# Edits to a minibinder against a RelE/ParE family toxin

The target was a bacterial type II toxin-antitoxin system RelE/ParE family toxin.

Target sequence: MSLFTVLFTRSAKKDIDKLDSITKKRLKKKLEIYSQDPLPYSKKLVNSKVGEYRWRIGNHRVVFDLDQDKKQIVVLRI

Starting binder sequence: MTAIDAFFDAIEDPERFAAFERRARRLVRRARRLGLSDDDVIRDGPVVVRRRRGGGFVAPDPDDYEDFLFVFDDDQ

Here is the predicted structure of the unmutated complex.
Amino acid sequence: MSLFTVLFTRSAKKDIDKLDSITKKRLKKKLEIYSQDPLPYSKKLVNSKVGEYRWRIGNHRVVFDLDQDKKQIVVLRI
Amino acid sequence: MTAIDAFFDAIEDPERFAAFERRARRLVRRARRLGLSDDDVIRDGPVVVRRRRGGGFVAPDPDDYEDFLFVFDDDQ
Repeated sequence: MSLFTVLFTRSAKKDIDKLDSITKKRLKKKLEIYSQDPLPYSKKLVNSKVGEYRWRIGNHRVVFDLDQDKKQIVVLRI
Repeated sequence: MTAIDAFFDAIEDPERFAAFERRARRLVRRARRLGLSDDDVIRDGPVVVRRRRGGGFVAPDPDDYEDFLFVFDDDQ
């Protein structure tokens, strides 16, 4: 089983609260898809103090850390 | 229902999310008393607390929730 658990930081939740309902639905749908295999569509962030990787979803960047040992995706910012 | 579904449903209900946050704060206080390291993960029902890996952040203070992680897991 290759399912990753998606965890949300408090900052990520605050970012999500600012989104309109259409954008939230798109975000949720993309998260469900990308969490099954998080790296192929990601870009590694170089010299970032915010996080390790990002996905692009519409006009938003989802910044996350990845823990492969614990099978966790930690969403930091959107 | 996935964990992602559960999270998005919970954030639409301020009272449910406030209850979730109260449990998370209690868990953070307990984690601080136990002296957990950056790699530690603890769980109390649907609440998961984890410090950010890589040593860039230490959260010994309950008020530093920004690096604490939430999971709503109905499979418990």

All structures and binding outcomes described here are predictions, with no experimental measurements behind them.

## F8M

The F8M edit, in the first helix of the starting binder, was predicted to be deleterious and was not kept. Binder F8 had rested against target K24, L27, K28 and L31, whereas the mutant could not be placed reliably on the target. A flexible methionine probably covered this patch of leucines and lysine stems less well than the broad aromatic ring.

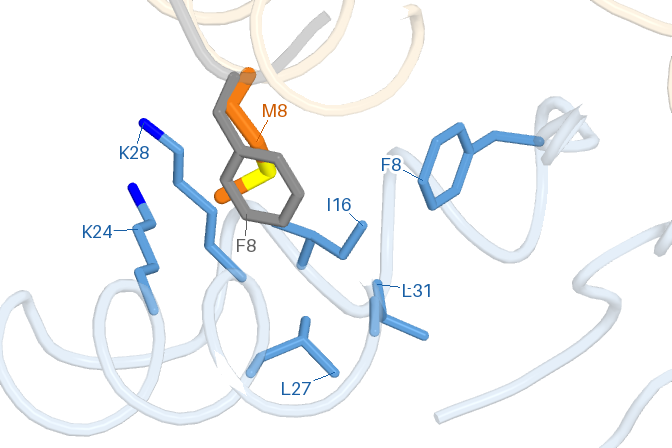
F8M, with the old side chain in gray, the new in orange and target F8, I16, K24, L27, K28 and L31 in blue. Dashes in these pictures mark polar contacts in a single prediction; the text goes by what most predictions agree on, which may be fewer bonds.

## D40E

D40E, in the first strand, was predicted to be neutral, so the starting design remained the current lead. Neither acid made lasting contact with the target, which suggested that the extra methylene had nothing to reach.

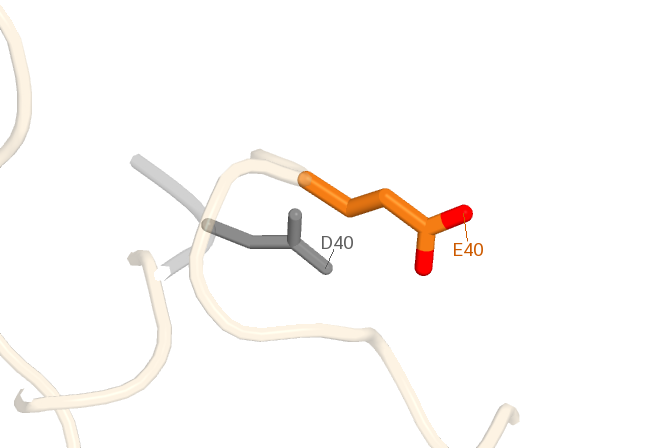
D40E, with no target residue near enough to be drawn.

## L69F and F70P

The fourth-strand mutant L69F/F70P underperformed in silico and was dropped. Binder L69 had lain against target L7, T9 and V74, while F70 contacted target R10 and formed a main-chain hydrogen bond with target F8. The mutant had no dependable binding mode. Proline lacks an amide hydrogen and may have disrupted strand pairing, although the added bulk at position 69 could also have contributed.

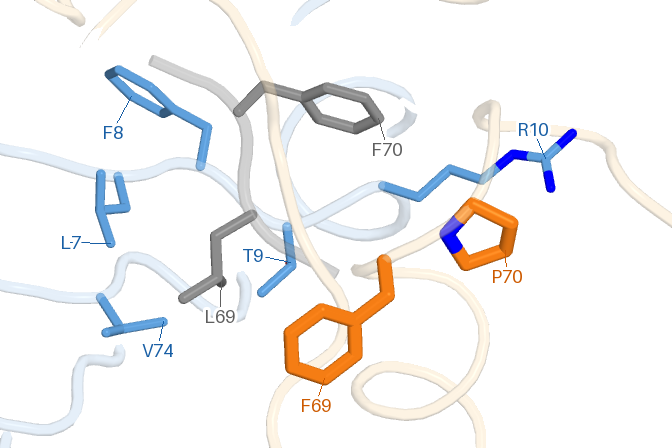
L69F and F70P laid onto the earlier design's pose, beside target L7, F8, T9, R10 and V74.

## D73E

By the model, the D73E mutant was about as likely to bind as the current lead, and it was not adopted. In this background, neither side chain in the binder's C-terminal loop engaged the target consistently.

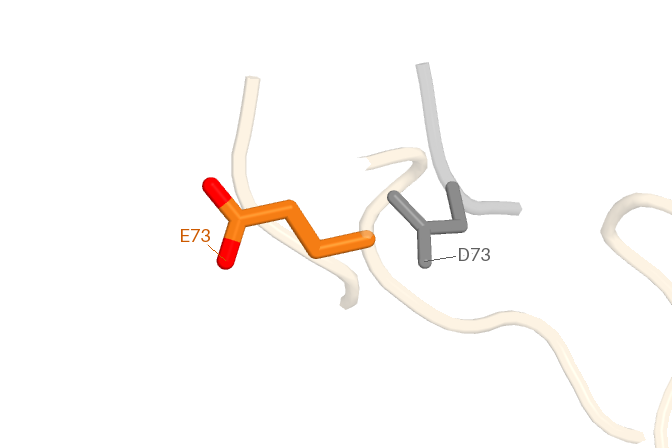
D73E, with no target residue within drawing range.

## F7R and R52Q

Combining F7R with R52Q was predicted to be deleterious, and neither edit was retained. Binder F7, in the first helix, had nestled against target F8, K13 and I16. R52, in the second strand, had formed a salt bridge with target D65 and touched target L76. No reliable complex emerged for the mutant. Placing a positive charge beside hydrophobic residues and a lysine was plausibly costly, but so was removing the salt bridge.

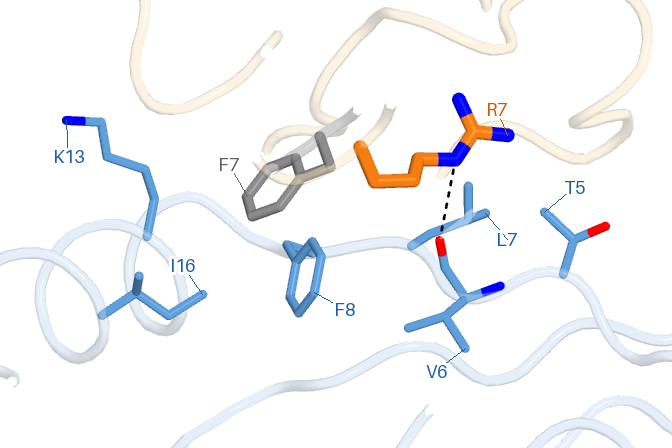
F7R among target T5, V6, L7, F8, K13 and I16.

## D67G and F70Y

The D67G/F70Y mutant outperformed the starting design in silico and became the current lead. Binder loop position 67 had no persistent target contact before or after. Y70 lay against target T9, R10 and K13, a broader footprint than that of F70.

The binder also shifted: the main-chain hydrogen bond with target F8 now came from V71 instead of residue 70, V58 met target L7, and L69 reached target T5. Binder R50 lost its polar links to target D67 and Q72, and R52 left target L76. Tyrosine may have suited the polar, basic surface, and glycine may have eased the shift, but their effects were not separated.

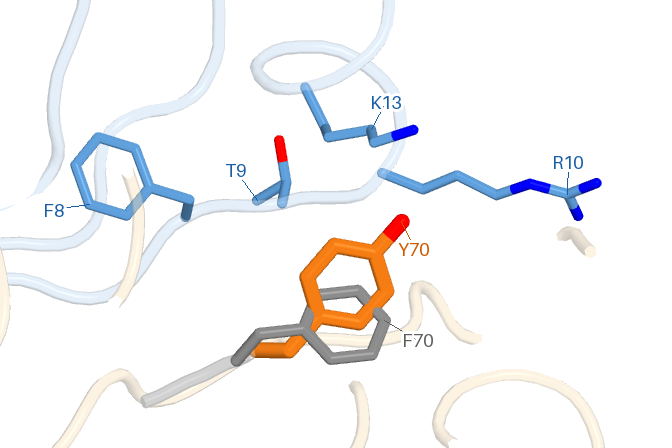
F70Y beside target F8, T9, R10 and K13.

## A3V and Y70R

A3V with Y70R made the design far less likely to bind, by the model, and the pair was discarded. Binder A3 had only grazed target T5 and V6, whereas Y70 had covered target T9, R10 and K13. The mutant could not be positioned with confidence. Repulsion between the new arginine and those basic residues was a plausible cause, though crowding by valine could not be excluded.

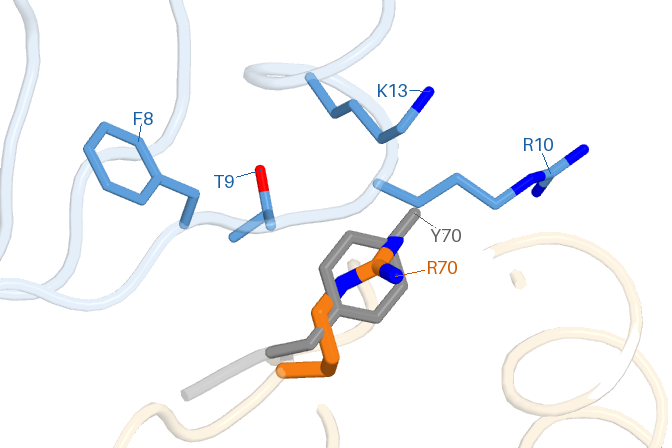
Y70R next to target F8, T9, R10 and K13.

## P60T and D73E

The P60T/D73E pair was predicted to be beneficial and was carried forward. Binder position 60, in the third strand, made no sustained target contact in either form. D73 had skimmed target T9 and S11, and the longer E73 settled against T9. Binder L69 lost its contact with target T5, and Q76 its hydrogen bond to target R10. Since D73E alone had been neutral earlier, either glutamate's reach mattered only in the shifted pose, or removing proline helped the strand, or both.

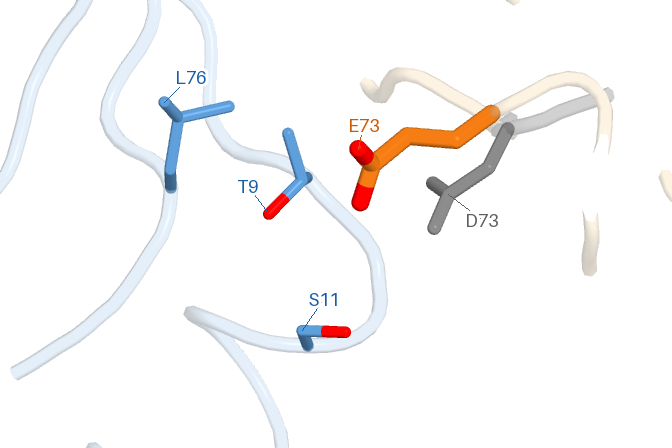
D73E near target T9, S11 and L76.

## E21Y

E21Y, in the second helix, underperformed the current lead in silico and was rejected. Binder E21 had formed a salt bridge with target R10, which tyrosine only brushed. The close approach of binder R25 to the similarly charged R10 also disappeared, but that relief apparently did not offset the lost ion pair.

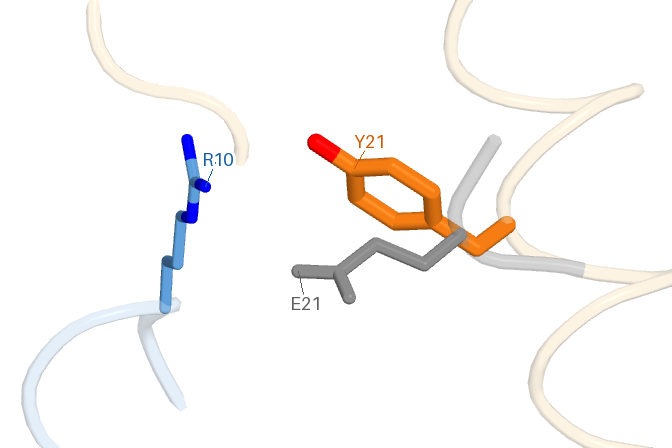
E21Y beside target R10.

## F17K and Y70F

The F17K/Y70F combination was predicted to be strongly deleterious, leaving the current lead unchanged. Binder F17, in the second helix, and Y70 had both leaned on target K13, with Y70 also contacting T9 and R10. The mutant yielded no trustworthy pose. Because F70 had been compatible with a docked starting design, repulsion between the new lysine and target K13 seemed the likelier cause, although the edits were not tested separately.

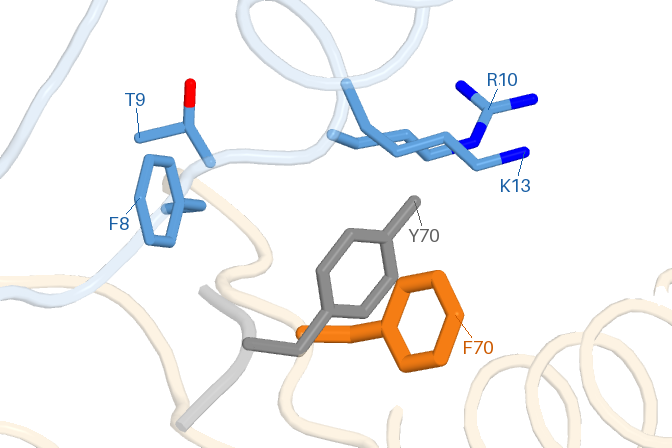
Y70F laid onto the earlier design's pose, with target F8, T9, R10 and K13.

## Q76D

By the model, Q76D made the design more likely to bind, and this mutant became the current lead. The binder's terminal glutamine had made only glancing contact with target R10 and S11, whereas aspartate sat against R10. A negative charge probably suited this basic site, although no salt bridge was identified.

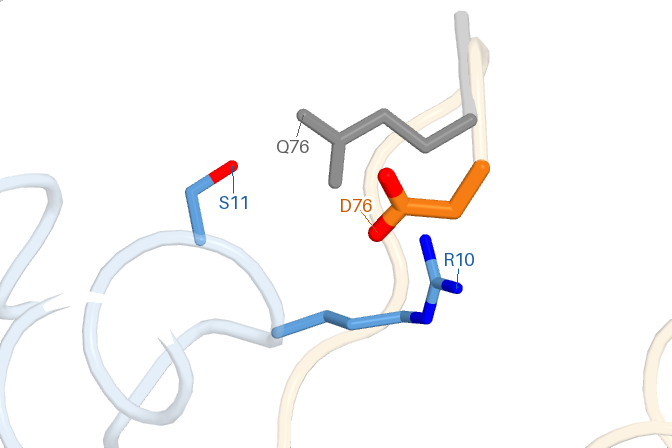
Q76D alongside target R10 and S11.

## E21S and E73Y

The E21S/E73Y mutant underperformed in silico and was set aside. Binder Y73 kept the contact with target T9 and extended to V74 and L76. However, S21 could not maintain the salt bridge to target R10, and binder D76 also lost contact with that arginine. As with E21Y, the result was consistent with R10 favoring an acidic partner, while the tyrosine's own effect remained unknown.

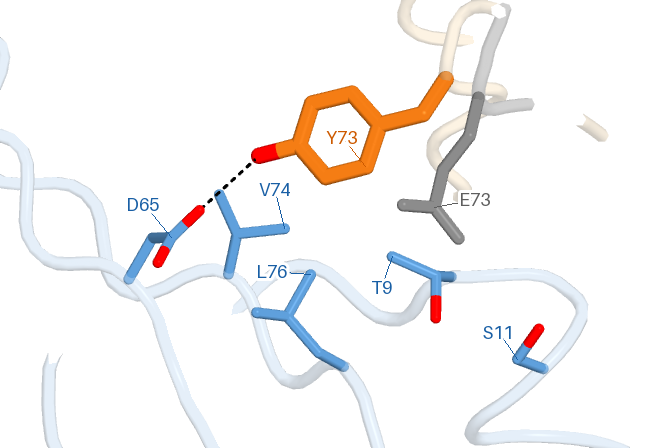
E73Y with target T9, S11, D65, V74 and L76.

## F68L

The loop edit F68L was predicted to be strongly beneficial and was kept. Neither residue held a stable contact with the target, so direct interactions did not explain the gain. Elsewhere, binder I4 gained contact with target K28, and E73 formed a hydrogen bond to target S11. The smaller side chain may have let the binder seat itself better.

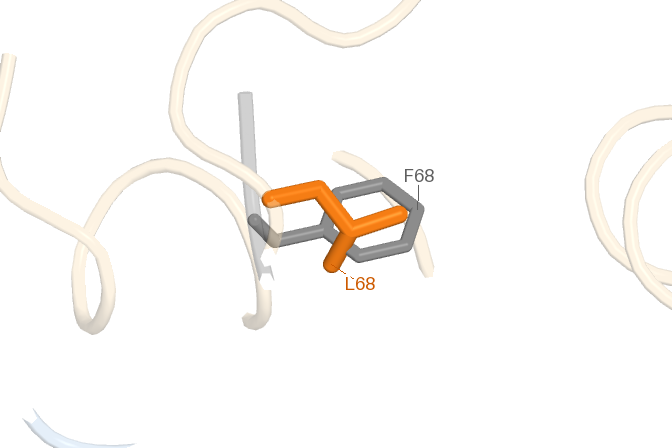
F68L, with no target residue close enough to appear.

## I4Y

The I4Y mutant was far less likely to bind, by the model, and was not pursued. Binder I4, in the first helix, had fitted among target V6, K28, L31 and E32. Tyrosine retained V6 and E32 and reached target F8, but gave up K28 and L31. Binder D5 and V71 gained packing against target K28 and F8, respectively, while F72 left target R10. The ring was probably too large for a site suited to a compact aliphatic group.

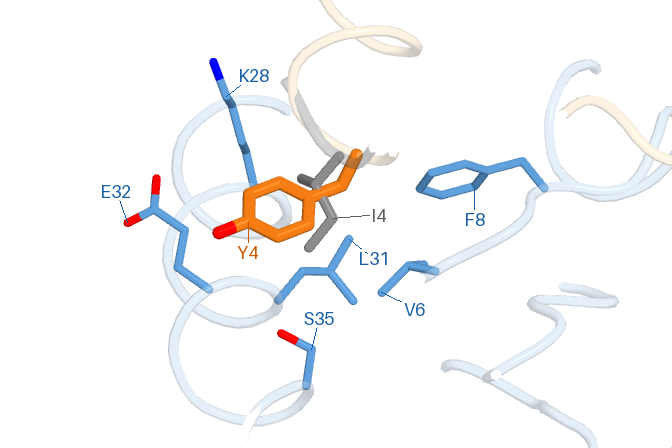
I4Y amid target V6, F8, K28, L31, E32 and S35.

## I11V

I11V, also in the first helix, was predicted to be deleterious, so isoleucine stayed. Binder I11 had contacted target K13, and valine additionally touched I16 and K24. However, binder F8 separated from target F8, and the hydrogen bond from E73 to target S11 disappeared. Those losses may have outweighed the wider local contact.

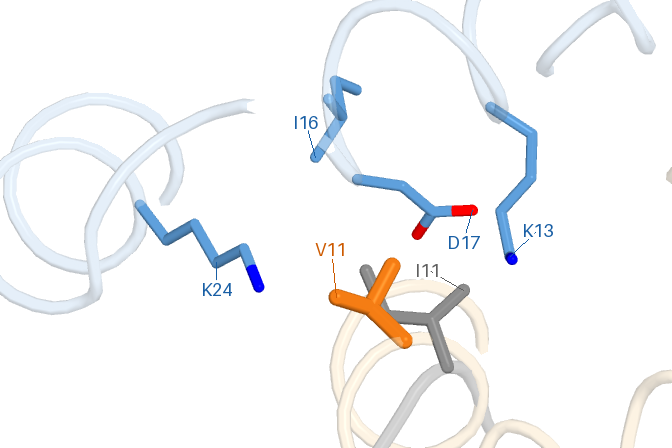
I11V near target K13, I16, D17 and K24.

## A3S

A3S performed on a par with the current lead in silico and was not carried forward. Binder A3 had lightly touched target T5, V6 and F8, whereas serine formed a hydrogen bond to the V6 backbone. That bond may only have repaid the cost of removing water from the hydroxyl.

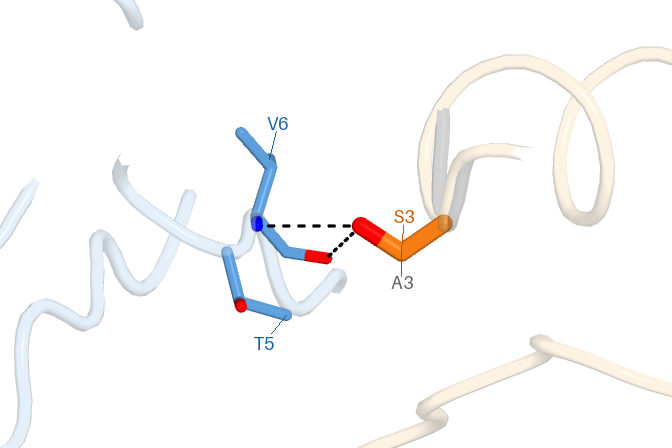
A3S beside target T5 and V6.

## F17I and L69A

The F17I/L69A mutant underperformed by a wide margin in silico and was discarded. Binder I17 preserved the contact with target K13. L69 had rested on target T5 and L7 and hydrogen-bonded to the F8 backbone, but A69 barely reached L7 and F8. Binder V58 also lost target L7, and E73 its bond to target S11, while R53 gained contact with target K70. These changes pointed to a loosened strand interface, though F17I may have shared responsibility.

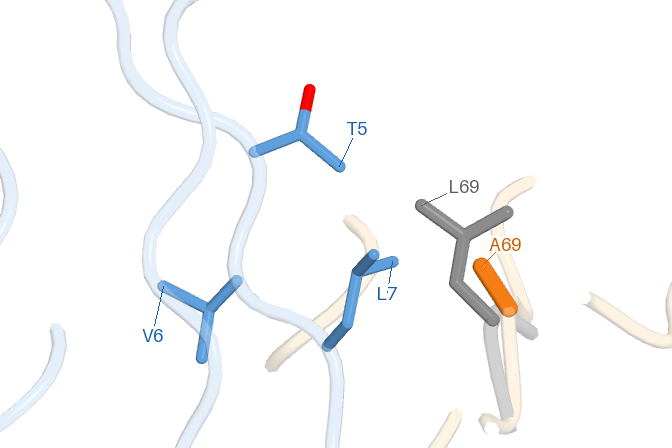
L69A next to target T5, V6 and L7.

## R53L

The loop edit R53L was predicted to be neutral and was not adopted. Binder R53 had been at the margin of contact with target K70. Leucine lay against that lysine, but the salt bridge between K70 and binder D39 was lost, suggesting a roughly even exchange.

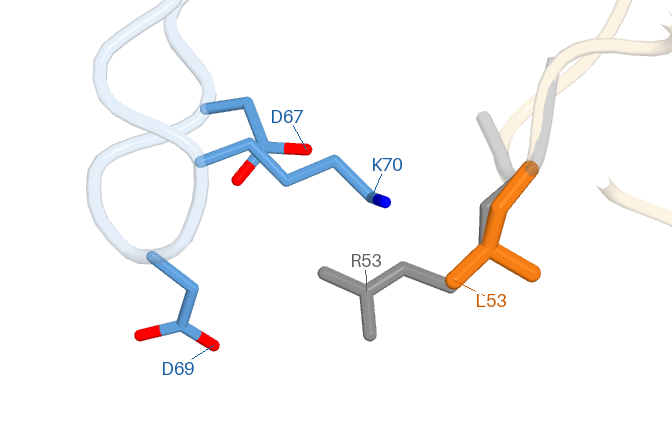
R53L near target D67, D69 and K70.

## Final design and target preferences

The best design overall was the F68L mutant, which carried P60T, D67G, F68L, F70Y, D73E and Q76D. It far outperformed the starting design in silico, and its interface was modelled with confidence.

Final binder sequence: MTAIDAFFDAIEDPERFAAFERRARRLVRRARRLGLSDDDVIRDGPVVVRRRRGGGFVATDPDDYEGLLYVFEDDD

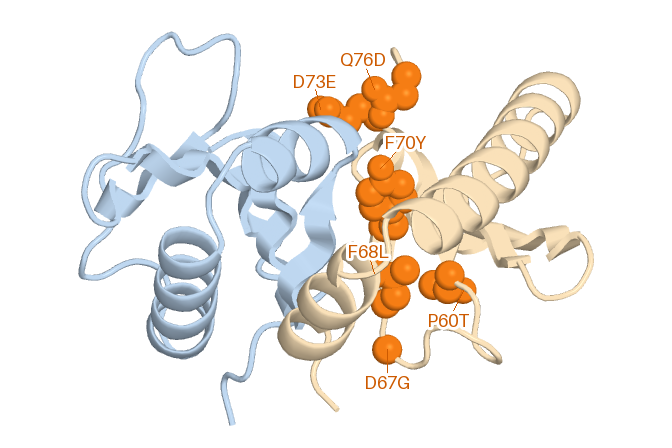
The whole final complex, with the target in pale blue, the binder in pale orange and side chains differing from the start as orange spheres.

The predictions favored a hydrophobic face on the binder's first helix. Compact I4 met target V6 and L31, aromatic F7 and F8 together covered target F8, I16, L27 and L31, and I11 rested on target K13. Single edits argued against tyrosine at position 4, methionine at 8 and valine at 11.

They also favored a fourth strand paired with the target backbone at F8 and R10 through binder L69 and V71, with Y70 against target R10 and K13. Designs carrying phenylalanine or alanine at 69, or proline at 70, fared worse, although each had a second edit. Just before this strand, leucine was strongly preferred to phenylalanine at 68 despite lacking steady target contact.

Around target T9, R10 and S11, the predictions favored acidic side chains at binder positions 21, 73 and 76, with the clearest evidence for E21 and D76. They argued against removing the E21 salt bridge and, on the evidence of paired edits only, against replacing the aromatic residues at 7, 17 or 70 with positive charges beside target K13.